Student: The target is endoribonuclease YbeY from Actinomycetota: MTVQIIDEQGSPVDHGLLGRLAGGVLAGEGYGRNCLVDVTLVPEGQMAEMNFRHRGYRGPTDVLAFPLQVMEPGDGVAGGGESGPPLHLGDIVIAPDYVTRQAARVGTRLSEEMGLMVVHGVLHLLGYRHDSDSEAEVMEQRERRHLAREGLKRR

The starting nanobody, numbered sequentially along its chain, is: QVQLVESGGGLVQAGGSLRLSCAASGYKLFLFSMGWYRQAPGKERELVAGINLNLGRKYYADSVKGRFTISRDNAKNTVYLQMNSLKPEDTAVYYCAAIVNYPGDRRYWGQGTQVTVSS

Modelled complex:
Amino acid sequence: MTVQIIDEQGSPVDHGLLGRLAGGVLAGEGYGRNCLVDVTLVPEGQMAEMNFRHRGYRGPTDVLAFPLQVMEPGDGVAGGGESGPPLHLGDIVIAPDYVTRQAARVGTRLSEEMGLMVVHGVLHLLGYRHDSDSEAEVMEQRERRHLAREGLKRR
Amino acid sequence: QVQLVESGGGLVQAGGSLRLSCAASGYKLFLFSMGWYRQAPGKERELVAGINLNLGRKYYADSVKGRFTISRDNAKNTVYLQMNSLKPEDTAVYYCAAIVNYPGDRRYWGQGTQVTVSS
């Protein structure tokens, strides 16, 4: 299995759903089962420390991605064989207690918000960006597609 | 901008050991991860070992697991690659890389250092 969920916090989280979503994004974007992604669930305070080092902002955020490879959209289809050595893509870090408050604030289900964070993080590791309106629209379209495979909606 | 300074390569007999070092600097940039890559003649560059600088989590290629160990010195922003039980197949140019979030998630490479393992 190409996805590992590492839970370092106390809020209940559906690990199976997150693993299926992350693996589904990898497969749906053309990457073989030899690609590795770690998803780490952390307390909000730890997220705040990482966010400060990562982006220079104080306070928590919902998800951070720490790539080990520099990928571009479409690389999985163009060159990703299943017979090569394992490709370590990197880490995704999520703060479930922060995501819970976000879900309540915007009126969405926790499973949909957590699912969005995982899908968003993996797409980021695969080179998708949201720096422009056109990039954001592409990424949002991909997010909707990947979430829909598990019966989830994007907010 | 990130600068990477590599050292420790050389010629060694099969079964021997080498330690590579890679110091990263760039006070205005945040580091996400650092890693060692290698490229043998006629082959593509491959990740050998990586470390997430925030989590401390380590990754190894299957071909080097149990023989290579990546480590870091947080105070010096330096990573090391301890290479034990070296094989002729480990002969390659070894590159240090850092991935940083400075517009568009960029990878910065060191100059490379040759490791040659003689039989």

Tutor: Every structure and binding change we discuss is computed by a prediction model, not measured.

Student: The first design combines Y59R in CDR2 with I99R in CDR3. Should they go into affinity maturation?

Tutor: The starting nanobody has no reliable pose, so neither old residue has known contacts. No, the pair is predicted to undermine binding. The variant is also unplaced, leaving the loss unexplained.

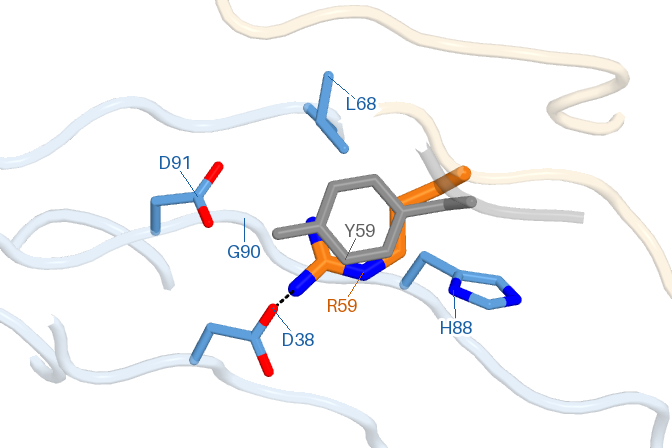
Y59R near target L68, H88 and D91, with the old side chain gray, the new one orange and target residues blue. Only one of the repeated predictions is pictured each time, with dashes for its possible hydrogen bonds; a bond that most other predictions lack is treated as absent in the text.

Student: Is F30L in CDR1 with R57M in CDR2 an upgrade or a downgrade?

Tutor: Their original partners are likewise unknown. It is a predicted downgrade. An aromatic ring and a positive charge go together, and without a trustworthy pose I can blame neither.

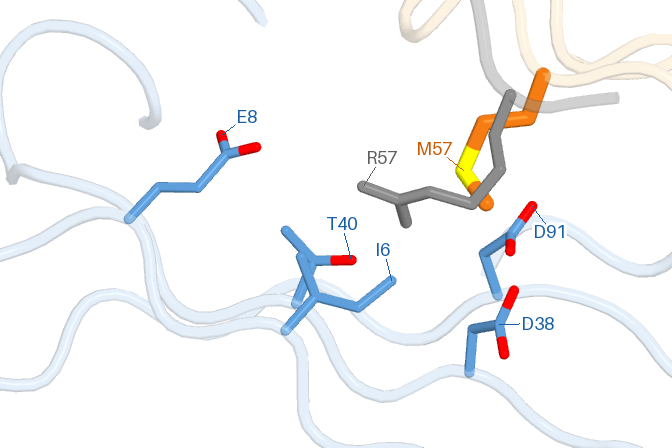
R57M near target D38, T40 and D91.

Student: Rank N54D with L55Y, both in CDR2, against the incumbent.

Tutor: Again, the old contacts are uncertain. The incumbent, still the starting sequence, is predicted to bind more strongly. The loop gains an acid and a bulky ring, but no dependable structure shows which matters.

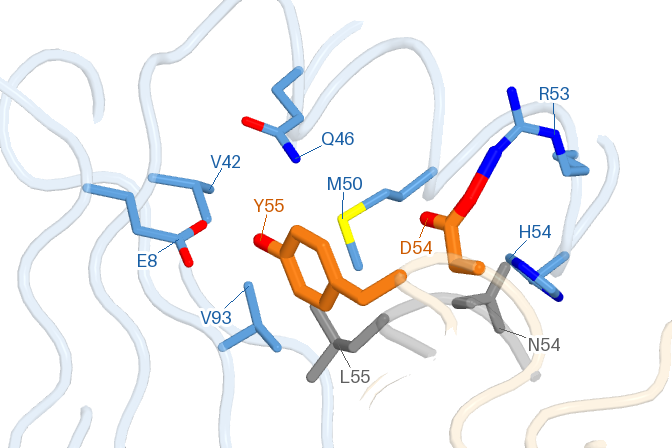
N54D and L55Y near target M50, R53, H54 and V93.

Student: What is the effect of F32Y in CDR1 with N101K in CDR3?

Tutor: Neither position has established contacts. Neutral, by prediction. The added hydroxyl and charge leave the pose unresolved, and the incumbent stays.

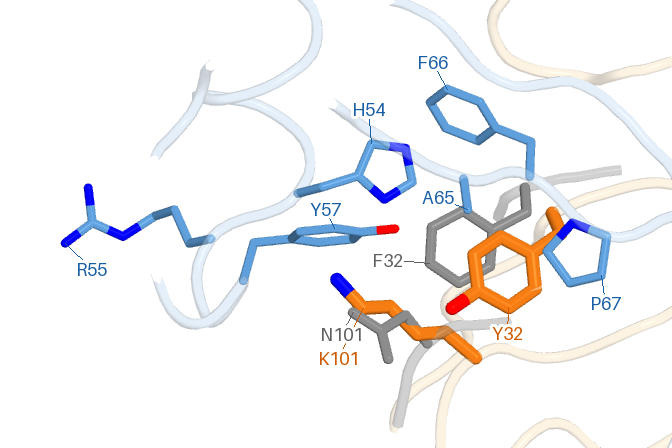
F32Y and N101K near target H54, R55, F66 and P67.

Student: Does F32V with R107P in CDR3 weaken or strengthen binding?

Tutor: I cannot assign partners to F32 or R107 here. Neither; predicted binding holds steady, so we keep the incumbent. With both complexes uncertain, this says little about what those positions tolerate.

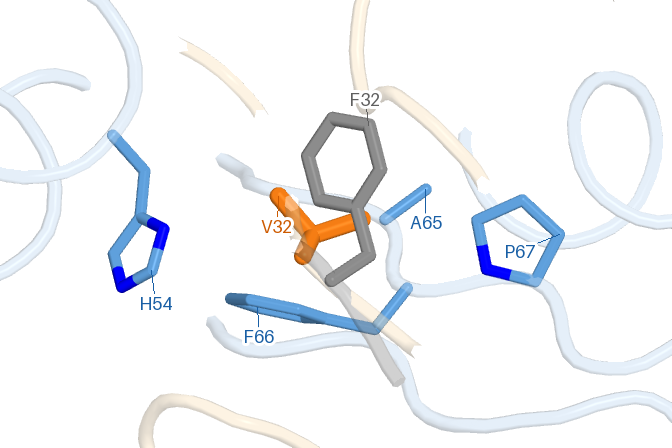
F32V near target H54, F66 and P67.

Student: Would N101S alone be a step backward?

Tutor: N101 has no reliable placement against the target. No, it is a predicted step forward and becomes the incumbent. S101 makes no consistent target contact, so contacts don't explain the gain. Perhaps a small polar side chain suits the loop.

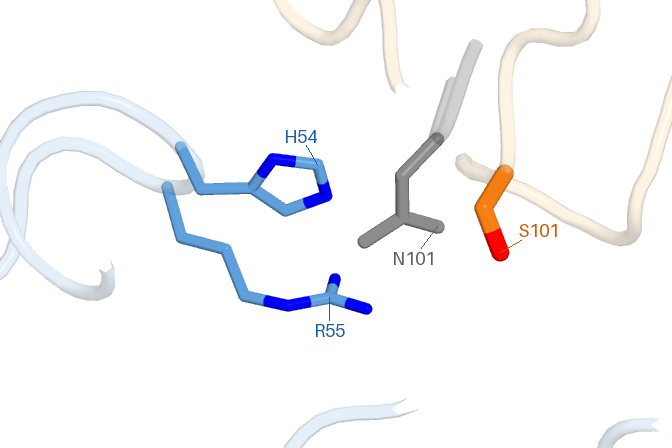
N101S near target H54 and R55.

Student: Should S33I in CDR1 and N54I join it for maturation?

Tutor: In this incumbent, S33 hydrogen-bonds to the backbone of target P67, while N54 hydrogen-bonds to target H54 and rests against target F66. Yes, predicted binding improves greatly, and both are kept.

I33 lies against target L68, and I54 nestles among target M50, R53, H54 and F66. The binder's L55 also reaches target F66, and its L53 backbone hydrogen-bonds to target R53, although a hydrogen bond from binder N52 to target D91 goes. Burying nonpolar surface probably outweighs the lost polar bonds, but the two mutations share the credit.

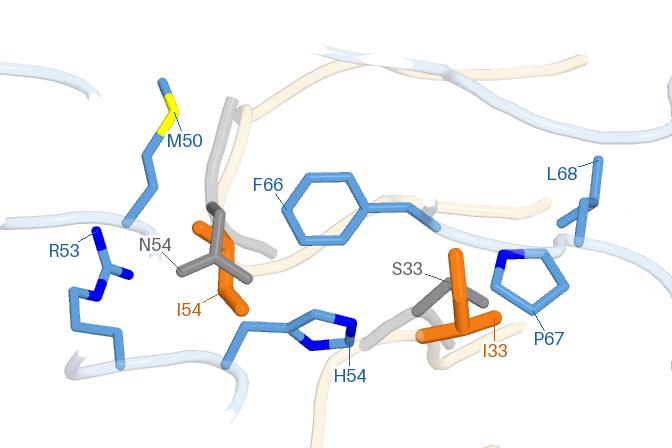
S33I and N54I with target M50, R53, H54, F66, P67 and L68.

Student: Is F32W an upgrade or a downgrade?

Tutor: F32 sits against target H54, F66 and P67. The prediction is a downgrade. Tryptophan keeps those partners, and framework Y37 gains a hydrogen bond to the backbone of target L68, but binder I99 loses target L68 and binder D105 loses target P67. The larger ring may nudge CDR3 out of place.

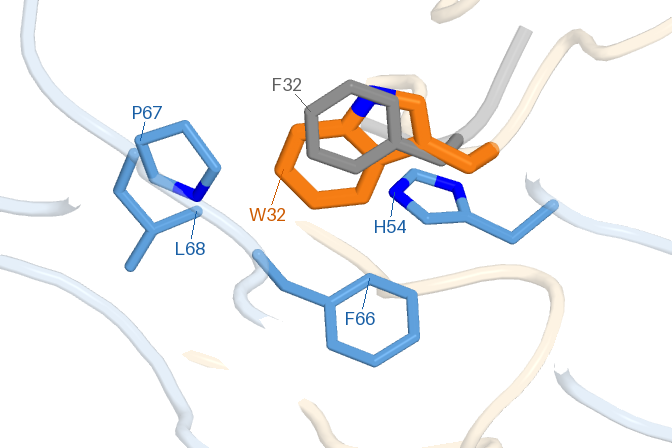
F32W with target H54, F66, P67 and L68.

Student: Which binds more strongly, R107Q or the incumbent?

Tutor: R107 leans on target V70. The variant appears stronger in the prediction and takes over. Q107 only grazes that valine, while binder I99 picks up target Q69. A shorter, uncharged side chain may let CDR3 settle along this target loop.

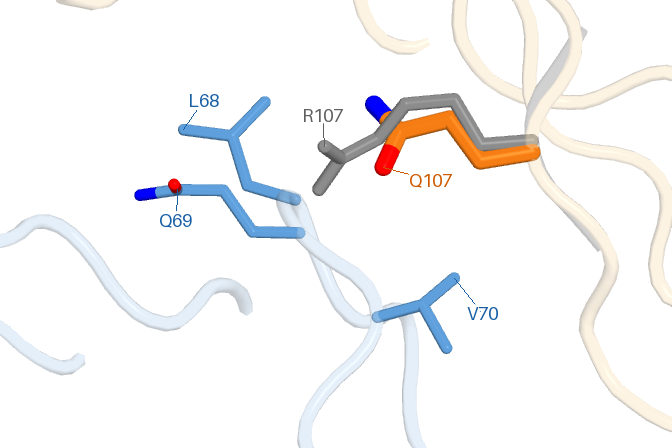
R107Q with target L68, Q69 and V70.

Student: What about F32Y with L53Q in CDR2?

Tutor: F32 contacts target H54, F66 and P67, and the L53 backbone bonds to target R53. Negative, as modelled. Both new residues merely brush target R53, and binder F30 loses target H54, R55 and G56. Despite new contacts elsewhere, CDR1 seems to slip from its patch, and either mutation could be responsible.

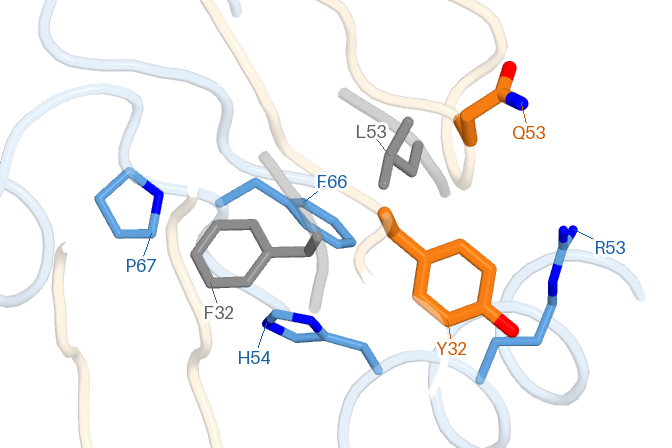
F32Y and L53Q with target R53, H54, F66 and P67.

Student: Does F30T with F32V weaken or strengthen binding?

Tutor: F30 covers target H54, R55 and G56, and F32 covers target H54, F66 and P67. It sharply weakens predicted binding. T30 hardly reaches target R53, V32 loses target P67, and binder I54 lets go of target H54. Small side chains probably cannot replace two broad rings. F32V looked harmless in an earlier pairing, but that background had no settled interface to lose.

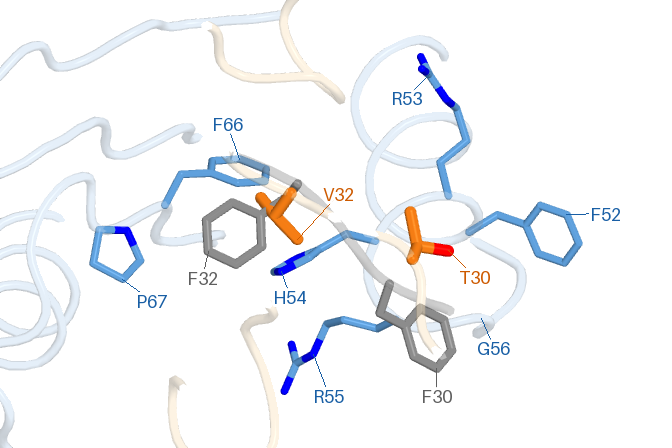
F30T and F32V with target H54, R55, G56, F66 and P67.

Student: Would N52L with Y59Q, both in CDR2, be a step backward?

Tutor: N52 just skims target F66 and D91. Y59 lies against target L68, H88 and D91, and hydrogen-bonds to that aspartate. Yes, predicted binding worsens greatly, and no reliable pose remains. Glutamine may fail to match tyrosine's combination of ring and hydroxyl, though leucine at 52 could also interfere.

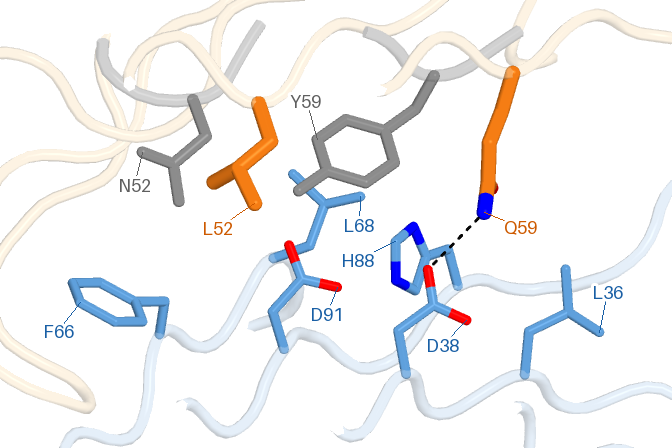
N52L and Y59Q near target F66, L68, H88 and D91.

Student: Should F32Y with L55P go into maturation?

Tutor: F32 has its usual partners, target H54, F66 and P67, while L55 fits among target M50, F66, D91 and V93. No, the pair is expected to undermine binding severely. The pose becomes uncertain. Proline could distort CDR2 while removing leucine's reach, but the tyrosine may contribute too.

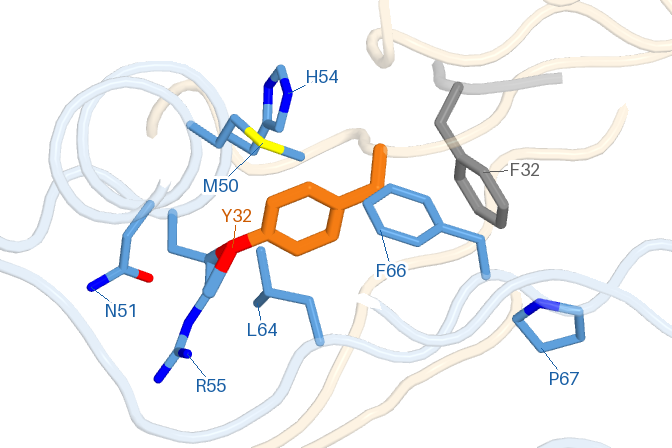
F32Y near target H54, F66 and P67.

Student: Is I54Q alone an upgrade or a downgrade?

Tutor: I54 touches target M50, R53, H54 and F66, and its backbone hydrogen-bonds to target R53. It is a large predicted downgrade. Q54 keeps only its packing against target R53 and F66. Binder L53 loses its backbone bond and binder L55 loses target F66, though binder N52 regains its bond to target D91. This single mutation suggests that a nonpolar side chain at 54 anchors the surrounding loop.

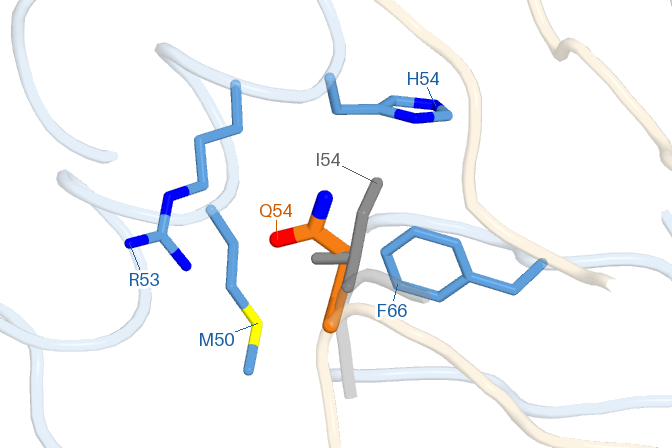
I54Q with target M50, R53, H54 and F66.

Student: Rank L55F with R106W in CDR3 against the incumbent.

Tutor: L55 rests among target M50, F66, D91 and V93, whereas R106 scarcely meets target V70. The incumbent is predicted to bind far more strongly, and the variant cannot be placed reliably. A ring may crowd the leucine's site, which would also fit L55Y, but neither was tested alone.

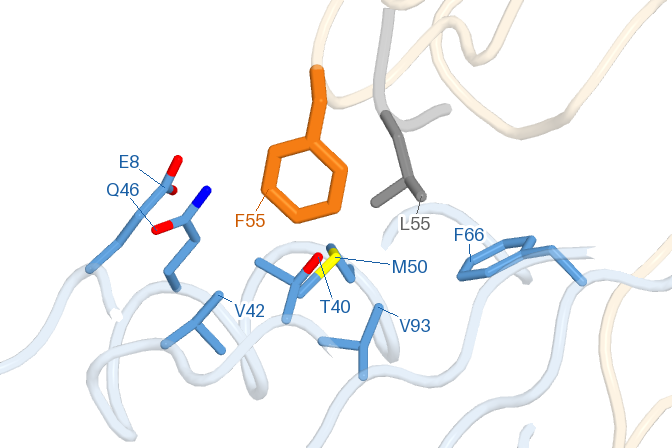
L55F near target M50, F66 and V93.

Student: What is the effect of I99V with D105F in CDR3?

Tutor: I99 lies along target L68, Q69 and V70, and D105 sits against target P67. Positive, by prediction, so this becomes the incumbent. V99 touches that stretch only lightly, while F105 keeps target P67. Binder Q107 gains target Q69, binder R57 gains target D91, and framework L47 shifts from target L68 to H88. An aromatic ring plausibly suits proline better than a carboxylate does, though the valine's share is unknown.

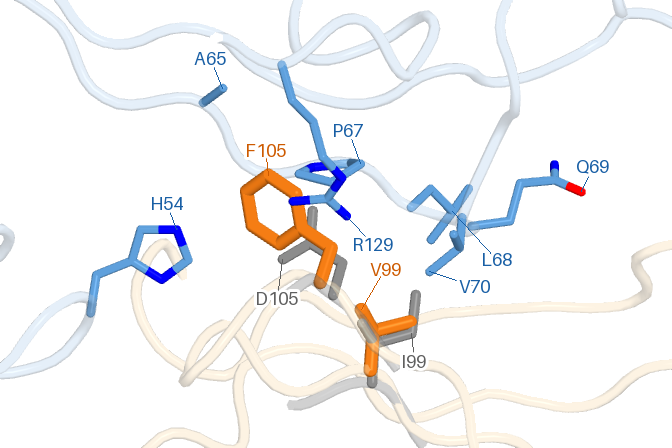
I99V and D105F with target P67, L68, Q69 and V70.

Student: Does F30Y with F32S weaken or strengthen binding?

Tutor: F30 still spans target H54, R55 and G56, and F32 spans target H54, F66 and P67. Predicted binding weakens greatly. Y30 preserves its partners, but S32 retains only target F66, and binder L55 and R57 lose their packing on target F66 and D91, respectively. The missing ring at 32 is the likelier cause, although the pair doesn't isolate it.

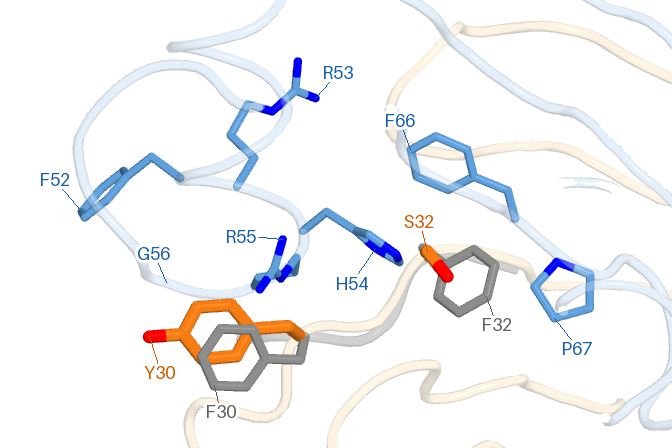
F30Y and F32S with target H54, R55, G56, F66 and P67.

Student: Which design is best overall?

Tutor: The one carrying S33I, N54I, I99V, N101S, D105F and R107Q. It has a confidently modelled interface and is predicted to bind far better than the start.

Its sequence is: QVQLVESGGGLVQAGGSLRLSCAASGYKLFLFIMGWYRQAPGKERELVAGINLILGRKYYADSVKGRFTISRDNAKNTVYLQMNSLKPEDTAVYYCAAVVSYPGFRQYWGQGTQVTVSS

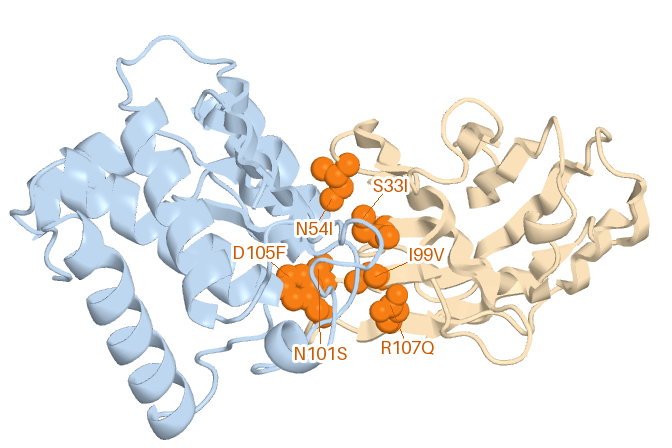
The whole final complex, with the target pale blue, the binder pale orange and side chains that differ from the start as orange spheres.

Student: What does this target want from a binder?

Tutor: The predictions favor a nonpolar core around target M50, H54, F66 and P67. The binder supplies aliphatic side chains at I54 and L55, with phenylalanines at 32 and 105. Beside them, binder F30 covers target H54 to G56, and binder I33 meets target L68. The clearest single-mutation evidence supports I54 and F32.

Polar contacts surround this core. Binder R57 forms a salt bridge with target D91 and a hydrogen bond with target T40, while binder Y59 hydrogen-bonds to target D91. Small, polar S101 and uncharged Q107 on the binder now bond to the backbones of target H54 and V70, respectively.

The predictions argue against a polar side chain at 54 or tryptophan at 32. Less certainly, because the mutations came in pairs, they favor avoiding tyrosine or small residues at 32, shrinking F30, putting proline or an aromatic ring at 55, and replacing Y59.